The starting design was a 126-residue nanobody directed against the UPF0102 protein HMPREF9628_01986 from Peptostreptococcaceae.

Target sequence: MKIFNFIKGRQGENLAQEYLEKNGYKIIQKNYRTKFAEIDIIAKKDNILSFIEVKSRNSDSFGRPYEAVSESKIKKIRKNAEIFLSTTDVSYDGISFDIIEIFFYSKSINHIKSAF

Starting nanobody sequence: EVQLVESGGGLVQPGGSLRLSCAASGRTLSDSSMAWFRQAPGQEREFVAGIVGGSDITLYADSVRGRFTNSRDNSKNTLYLQMNSLRAEDTAVYYCAAPAPGDRLLRKSDSHYAYWGQGTLVTVSS

In silico complex, binder last:
């Protein structure tokens, strides 16, 4: 098994998927794209569908809230989620919009549930 | 302390429309999810519609999809349920509900919600 010391783009999404699976999530879809936007990961746990944005960073910023996703991108992610919800056969009892932060230098993962 | 007060219920004929309001005090509605539930006599309380905190995304029960519209007016701190094409099976006491302050998670289960209004009766009868 080979571990990389840092994470880029798609590698960050793969690590987020591994984290989610280890924490009991089922991955429903990755890189769900419409003409409006892309949702990095759609996952389900406890009948909650989570729409997840993955953010990769080089270092942590202690005590400072992150401006992880712009308002424009938030609206696009939410619009994509509405399209997914209107077409999916997956059962669910709730929805959540999450951020997963991947920190390359510390090799840590921060899952911010219902971030937006 | 959070208070939720429903209004706008009444008697309406099948095919008619009503607009329910849920006025909130003690918190802003935009920061959390909000939901409408209903309970007919002898039935369990059921999810009708809910809106995700910080957005205009609404989930609907299958029985009301396409007929009901959930919306929010932040200037009045009020949630609305526009109910069109009403049917006899829509007769119920309608409740609005909120989770703990700041909770953006929207769930269809009534156990998720900590704050409830006293309800407003909707009767659909000819």
């Amino acid at each position: 098994m080979k571990i990389f010391n840092f994470i880029k783009g798609r590698q960050g999404e793969n690590l987020a998927q591994e984290y989610l699976e280890k924490n009991g999530y089922k991955i429903i879809q990755k890189n769900y794209r419409t003409k409006f936007a892309e949702i990095d990961i759609i996952a389900k746990k406890d009948n909650i569908l989570s729409f997840i944005e993955v953010k990769s960073r080089n270092s942590d910023s202690f005590g400072r809230p992150y401006e992880a996703v712009s308002e424009s991108k938030i609206k696009k992610i939410r619009k994509n989620a509405e399209i997914f919800l209107s077409t999916t056969d997956v059962s669910y009892d709730g929805i959540s919009f999450d951020i997963i932060e991947i920190f390359f230098y510390s090799k840590s993962i921060n899952h911010i549930k219902s971030a937006f | 302390e959070v208070q939720l007060v429903e209004s706008g219920g009444g008697l309406v004929q099948p095919g008619g429309s009503l607009r329910l309001s849920c006025a909130a005090s003690g918190r802003t509605l935009s920061d959390s999810s909000m939901a409408w539930f209903r309970q007919a006599p002898g039935q369990e309380r059921e999810f009708v519609a809910g809106i995700v905190g910080g957005s205009d995304i609404t989930l609907y029960a299958d029985s009301v999809r396409g007929r009901f519209t959930n919306s929010r007016d932040n200037s009045k701190n009020t949630l609305y349920l526009q109910m069109n094409s009403l049917r006899a099976e829509d007769t119920a006491v309608y409740y609005c509900a909120a989770p703990a302050p700041g909770d953006r998670l929207l769930r269809k289960s009534d156990s998720h919600y900590a704050y409830w209004g006293q309800g407003t009766l909707v009767t659909v009868s000819s």

Residues are numbered sequentially along each chain, not by an antibody scheme. All structures and changes in binding described here were predicted by computation, and none was measured.

The nanobody sat on the target through two loops. In CDR2, Val52, Ile57 and Leu59 covered a hydrophobic patch formed by the target's Tyr92, Ile95 and Phe97, while Gly54, Ser55 and Ile57 met the helical residue Arg78. CDR3, from Arg104 to Lys108, ran alongside the target segment from Asp93 to Ile95, pairing with it through backbone hydrogen bonds. Each step altered the parent sequence, meaning the best design up to that point.

## Step 1: L105R

Leu105 of CDR3 rested against Ile48, in a strand of the target. With arginine in its place, the modelled interaction got weaker. The new side chain only grazed the target's Ile95, Ser96 and Ser114 and no longer lay on Ile48, suggesting that a hydrophobic contact had been given up for little return.

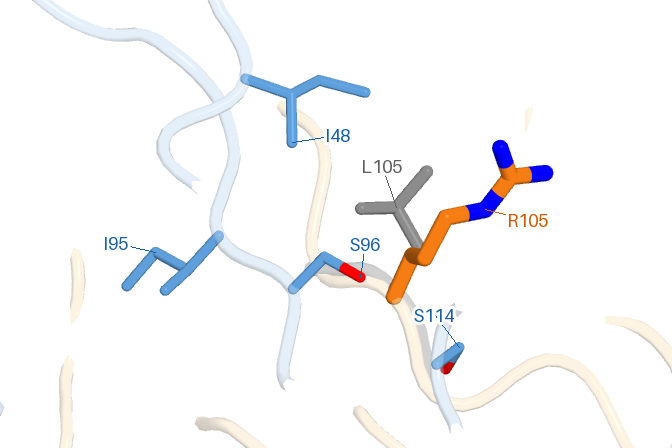
L105R is shown with target Ile48, Ile95, Ser96 and Ser114, with the old side chain gray, the new one orange and the target's residues blue. Throughout, dashed lines are the polar contacts of just the one model drawn; the discussion ignores those that don't recur across predictions.

## Step 2: L106V

The backbone of nanobody Leu106 was hydrogen-bonded to that of target Ile95. The valine variant was a poorer predicted binder. The bond survived, but the nanobody's Leu59 lost contact with Ile95, so the shorter, β-branched side chain may have disturbed the packing nearby.

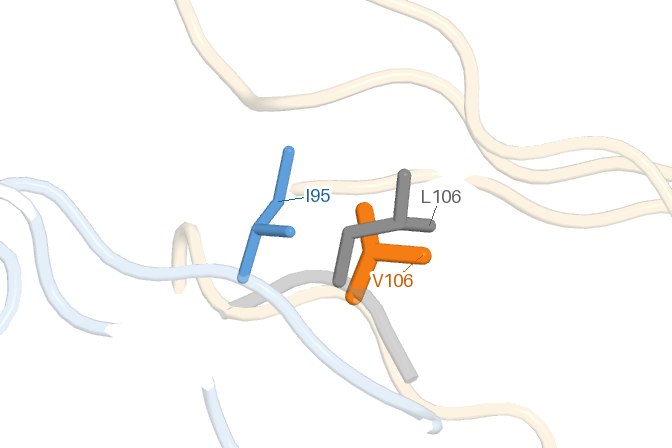
L106V is shown with target Ile95.

## Step 3: K108L

Lys108 of CDR3 lay against target Asp93 and used its backbone to hydrogen-bond with both the main chain and side chain of that residue. Substitution by leucine was predicted to be severely damaging, and the nanobody could no longer be placed reliably. Leucine offers the same backbone groups, so the likely cause was the loss of a flexible, positive side chain beside an acid.

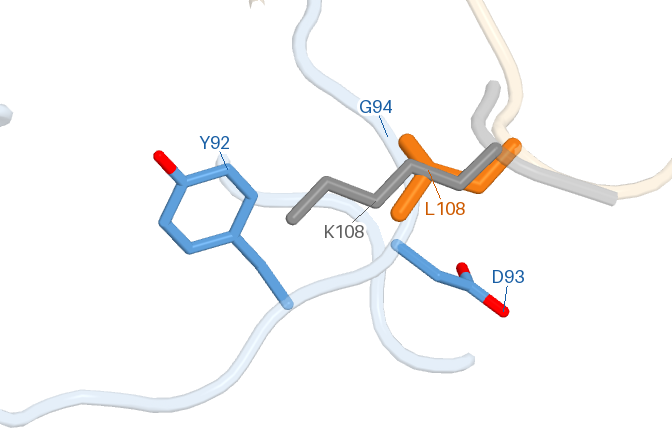
L108 and the lysine it replaced in K108L are shown with target Tyr92, Asp93 and Gly94.

## Step 4: L59F

Leu59 of CDR2 nestled against the target's Tyr92 and Ile95. Phenylalanine was predicted to destabilize the complex greatly, leaving no trustworthy binding geometry. It kept the hydrophobic character, so the size and rigidity of its ring were the probable obstacles.

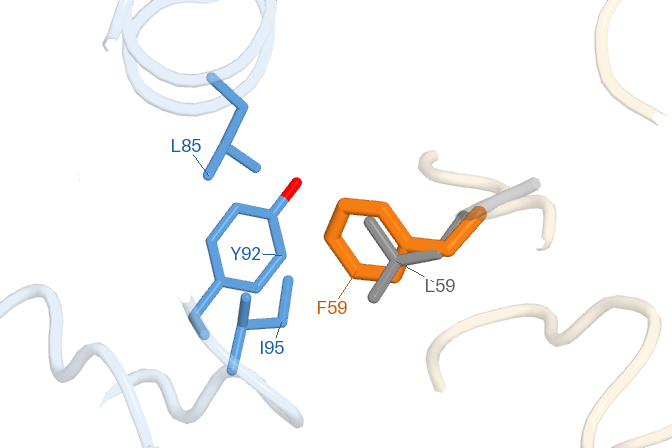
L59F is shown with target Leu85, Tyr92 and Ile95.

## Step 5: L59Y

The same leucine, in contact with target Tyr92 and Ile95, was next replaced by tyrosine. This gave a far poorer predicted binder, again of uncertain placement. Together, the two aromatic variants suggested a site with room for a branched aliphatic group but not a ring.

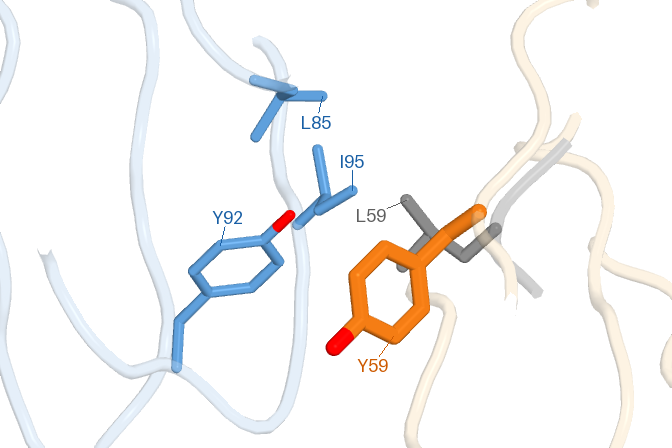
L59Y is shown with target Leu85, Tyr92 and Ile95.

## Step 6: L106Y

Tyrosine was tried at CDR3 Leu106, the backbone partner of target Ile95. The substitution was predicted to be tolerated, but offered no advantage and was not retained. Tyr106 kept the hydrogen bond and leaned on Ile95, while nanobody Val52 lost contact with target Phe97. The gain and loss may have cancelled.

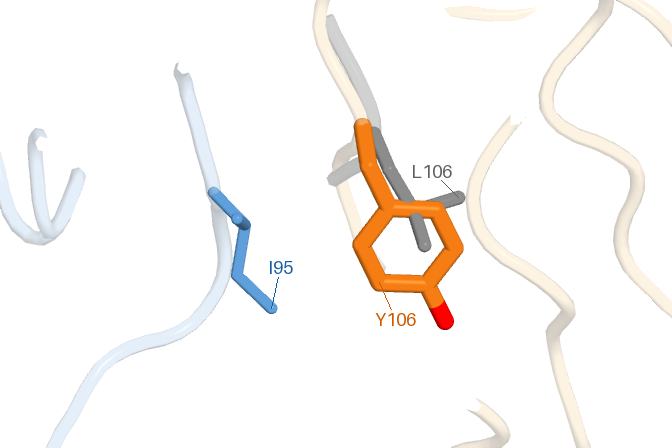
L106Y is shown with target Ile95.

## Step 7: R104Q

Arg104 of CDR3 donated a hydrogen bond to the backbone of target Ser114 and lay against Phe116. The modelled interaction weakened when it became glutamine. Gln104 still touched Phe116, but the Ser114 bond disappeared, as did the one from nanobody Arg107 to target Asp46. Lost reach or lost charge could have been responsible.

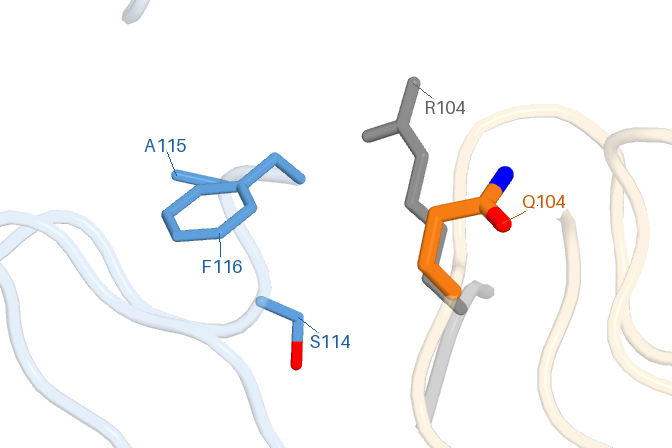
R104Q is shown with target Ser114, Ala115 and Phe116.

## Step 8: G53A

Gly53 of CDR2 made only glancing contact with target Arg78. Alanine left predicted binding essentially unchanged, and the parent sequence stood. Ala53 formed a backbone hydrogen bond to Arg78, but the nanobody's Arg104 now lay near that same positive residue, and repulsion may have offset the bond.

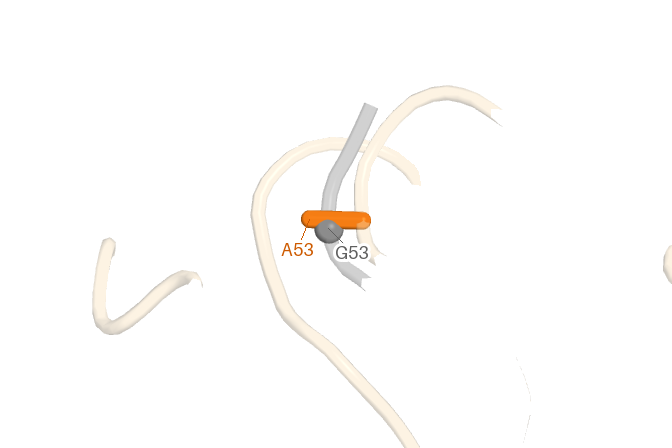
G53A is shown with no target residue near enough to be drawn.

## Step 9: S109K

Ser109 of CDR3 just brushed target Asp93. Lysine here was predicted to be advantageous, and the variant became the parent sequence. Lys109 lay against Asp93 and formed a salt bridge with it. The longer, positive side chain apparently turned a marginal contact into a useful one.

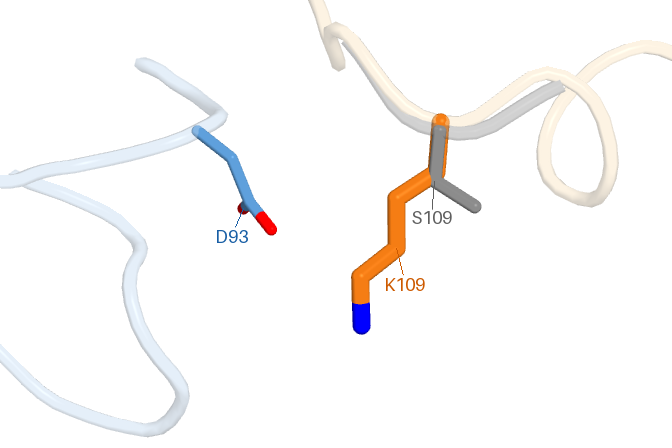
S109K is shown with target Asp93.

## Step 10: L105R

In the new parent sequence, Leu105 touched both Ile48 and Ser96 of the target. Arginine was predicted to destabilize this complex markedly. Both contacts persisted, so they did not explain the result, although confining a charged group beside Ile48 could have been costly.

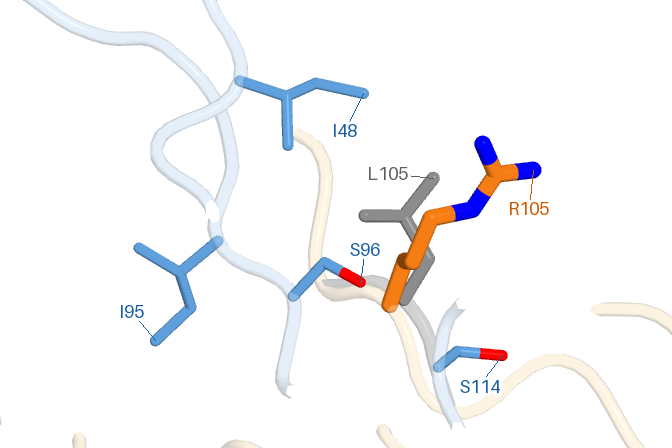
L105R is shown in the Lys109 background with target Ile48, Ile95, Ser96 and Ser114.

## Step 11: P99S

Pro99, near the start of CDR3, had no consistent contact with the target. Serine gave a better predicted binder and was carried forward alongside Lys109. Ser99 made no lasting contact either, so the interface offered no direct explanation. Removing the proline ring may have let the loop settle more favorably.

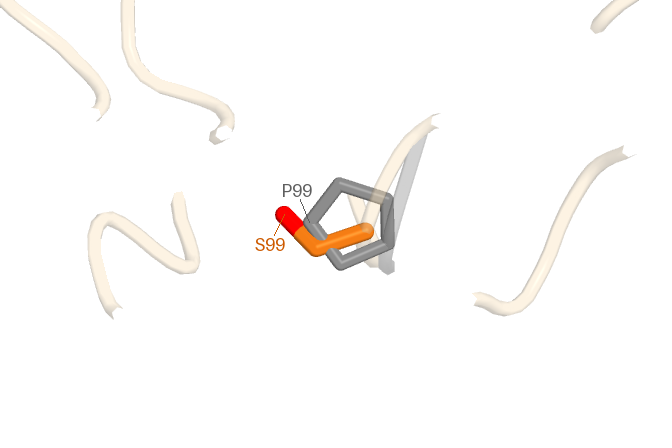
P99S is shown with no target residue in drawing range.

## Step 12: L105R

Leu105, still against target Ile48 and Ser96, was exchanged for arginine in the parent sequence carrying Ser99 and Lys109. The modelled interaction became much weaker. Arg105 held on to Ser96 but left Ile48, again suggesting that this surface suited a nonpolar partner.

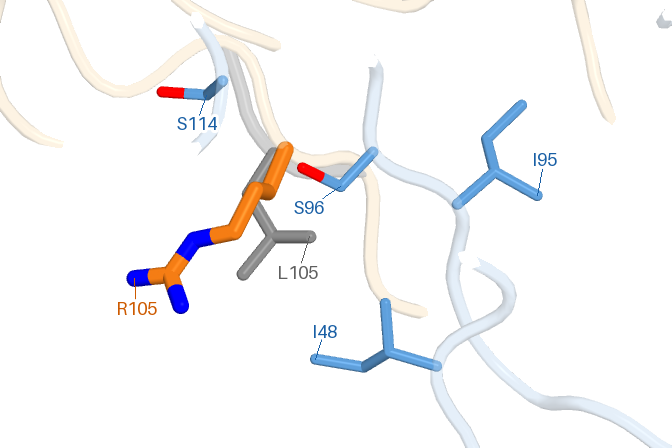
L105R is shown in the Ser99 and Lys109 background with target Ile48, Ile95, Ser96 and Ser114.

## Step 13: R107T

Arg107 of CDR3 hydrogen-bonded to the backbone of target Asp46, lay on Ile48 and formed a salt bridge with Asp93. Threonine was predicted to be tolerated, though it was not adopted. It merely skimmed the target's Ile48, Asp93 and Gly94. Nanobody Leu59 also lost contact with target Ile95, and Arg104 lost its bond to target Ser114. However, nanobody Lys108 gained a salt bridge to Asp93, which may have compensated in part.

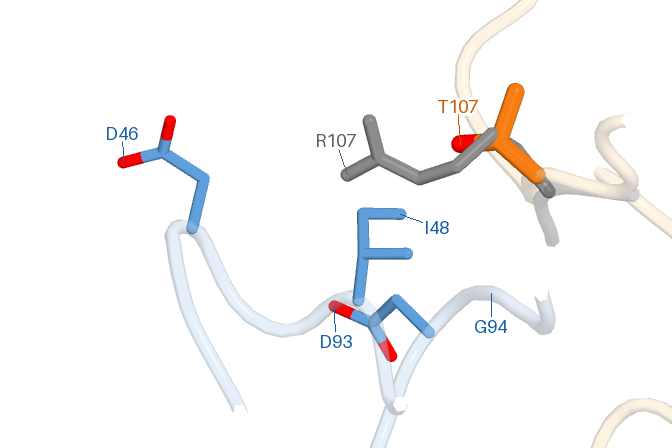
R107T is shown with target Asp46, Ile48, Asp93 and Gly94.

## Step 14: G53A

Nanobody Gly53, which by now had no regular target contact, was again changed to alanine. This time the substitution was predicted to be damaging. Ala53 only grazed target Arg78, and nanobody Arg107 lost its bond to target Asp46. The methyl group perhaps shifted the fit, at a cost that depended on the surrounding sequence.

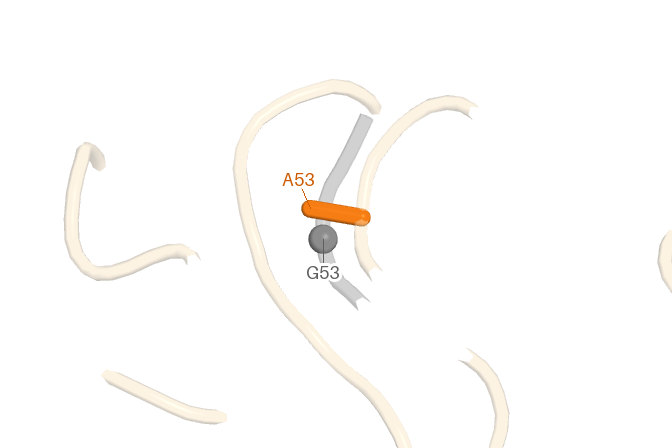
G53A is shown in the Ser99 and Lys109 background, with no target residue close enough to appear.

## Step 15: G54A

Gly54 of CDR2 hydrogen-bonded through its backbone to target Arg78. Alanine yielded a poorer predicted binder. The bond remained, but nanobody Leu105 lost contact with target Ser96. Glycine may have allowed a loop shape that alanine adopted less easily.

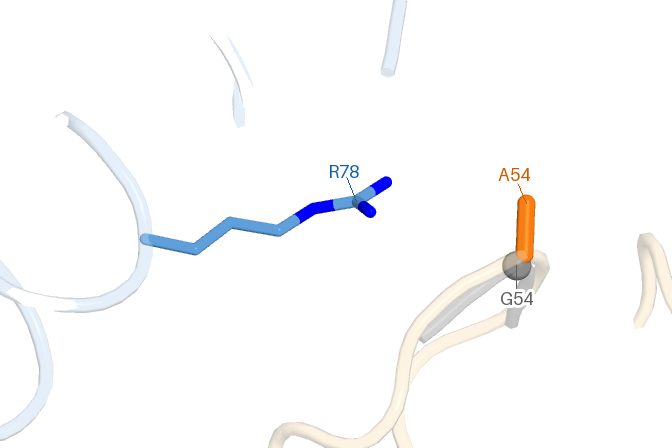
G54A is shown with target Arg78.

## Step 16: L105E

Glutamate was introduced at CDR3 Leu105, which lay on target Ile48 and Ser96. The complex was predicted to be strongly destabilized. Glu105 made only faint contacts with the target's Ile48, Ile95, Ser96 and Ser114, and nanobody Arg107 lost its links to target Asp46 and Asp93. Since charges of both signs had fared poorly, hydrophobicity was probably what this position needed.

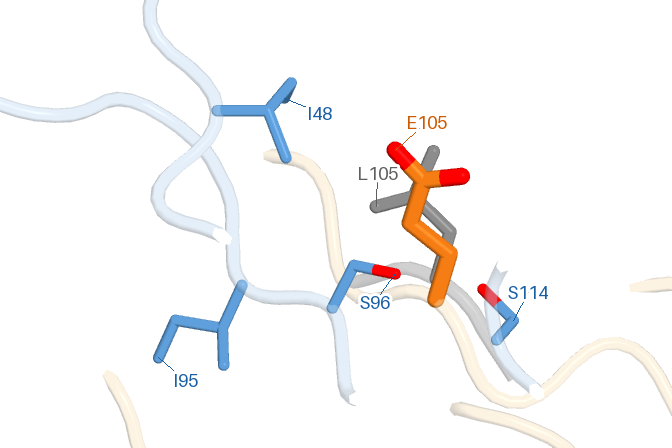
L105E is shown with target Ile48, Ile95, Ser96 and Ser114.

## Step 17: R104K

Nanobody Arg104 now lay along the target's Ser114, Ala115 and Phe116, still bonded to the Ser114 backbone. Lysine was predicted to be neutral, and the parent sequence was kept. Like glutamine earlier, it retained only the Phe116 contact. Their differing outcomes, though in different backgrounds, suggested that positive charge mattered more than the hydrogen bond.

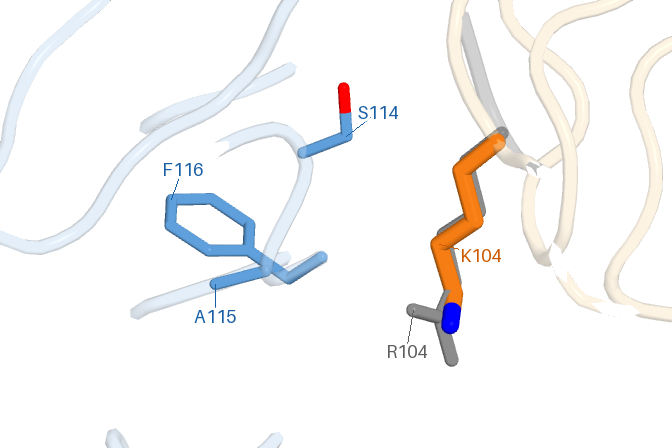
R104K is shown with target Ser114, Ala115 and Phe116.

## The resulting design

The best design carried S109K and P99S. It was a far better predicted binder than the starting nanobody, and its interface was modelled with confidence.

Final nanobody sequence: EVQLVESGGGLVQPGGSLRLSCAASGRTLSDSSMAWFRQAPGQEREFVAGIVGGSDITLYADSVRGRFTNSRDNSKNTLYLQMNSLRAEDTAVYYCAASAPGDRLLRKKDSHYAYWGQGTLVTVSS

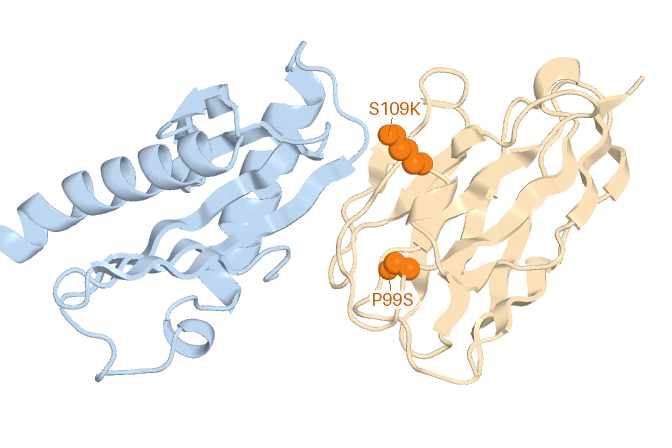
The whole final complex is shown with the target pale blue, the nanobody pale orange and the side chains changed by P99S and S109K as orange spheres.

## What the target asked of a binder

The predictions favored a CDR3 that paired through the backbone at 106 and 108 with target Ile95 and Asp93, and that surrounded Asp93 with positive side chains. Lysine was preferred at nanobody positions 108 and 109, whereas Arg107 was replaceable by threonine. Position 104, beside target Phe116, suited arginine or lysine. Away from the interface, serine was favored over proline at 99.

The hydrophobic contacts depended on fit. Leucine was favored at nanobody position 105, against target Ile48, and at 59, against target Tyr92 and Ile95, while 106 accepted leucine or tyrosine. Nanobody Val52, Ser55 and Ile57 completed the interface but were never varied. The predictions argued against rings at 59, charge at 105, valine at 106, glutamine at 104 and leucine at 108, and for keeping the glycines at 53 and 54 near the target's Arg78.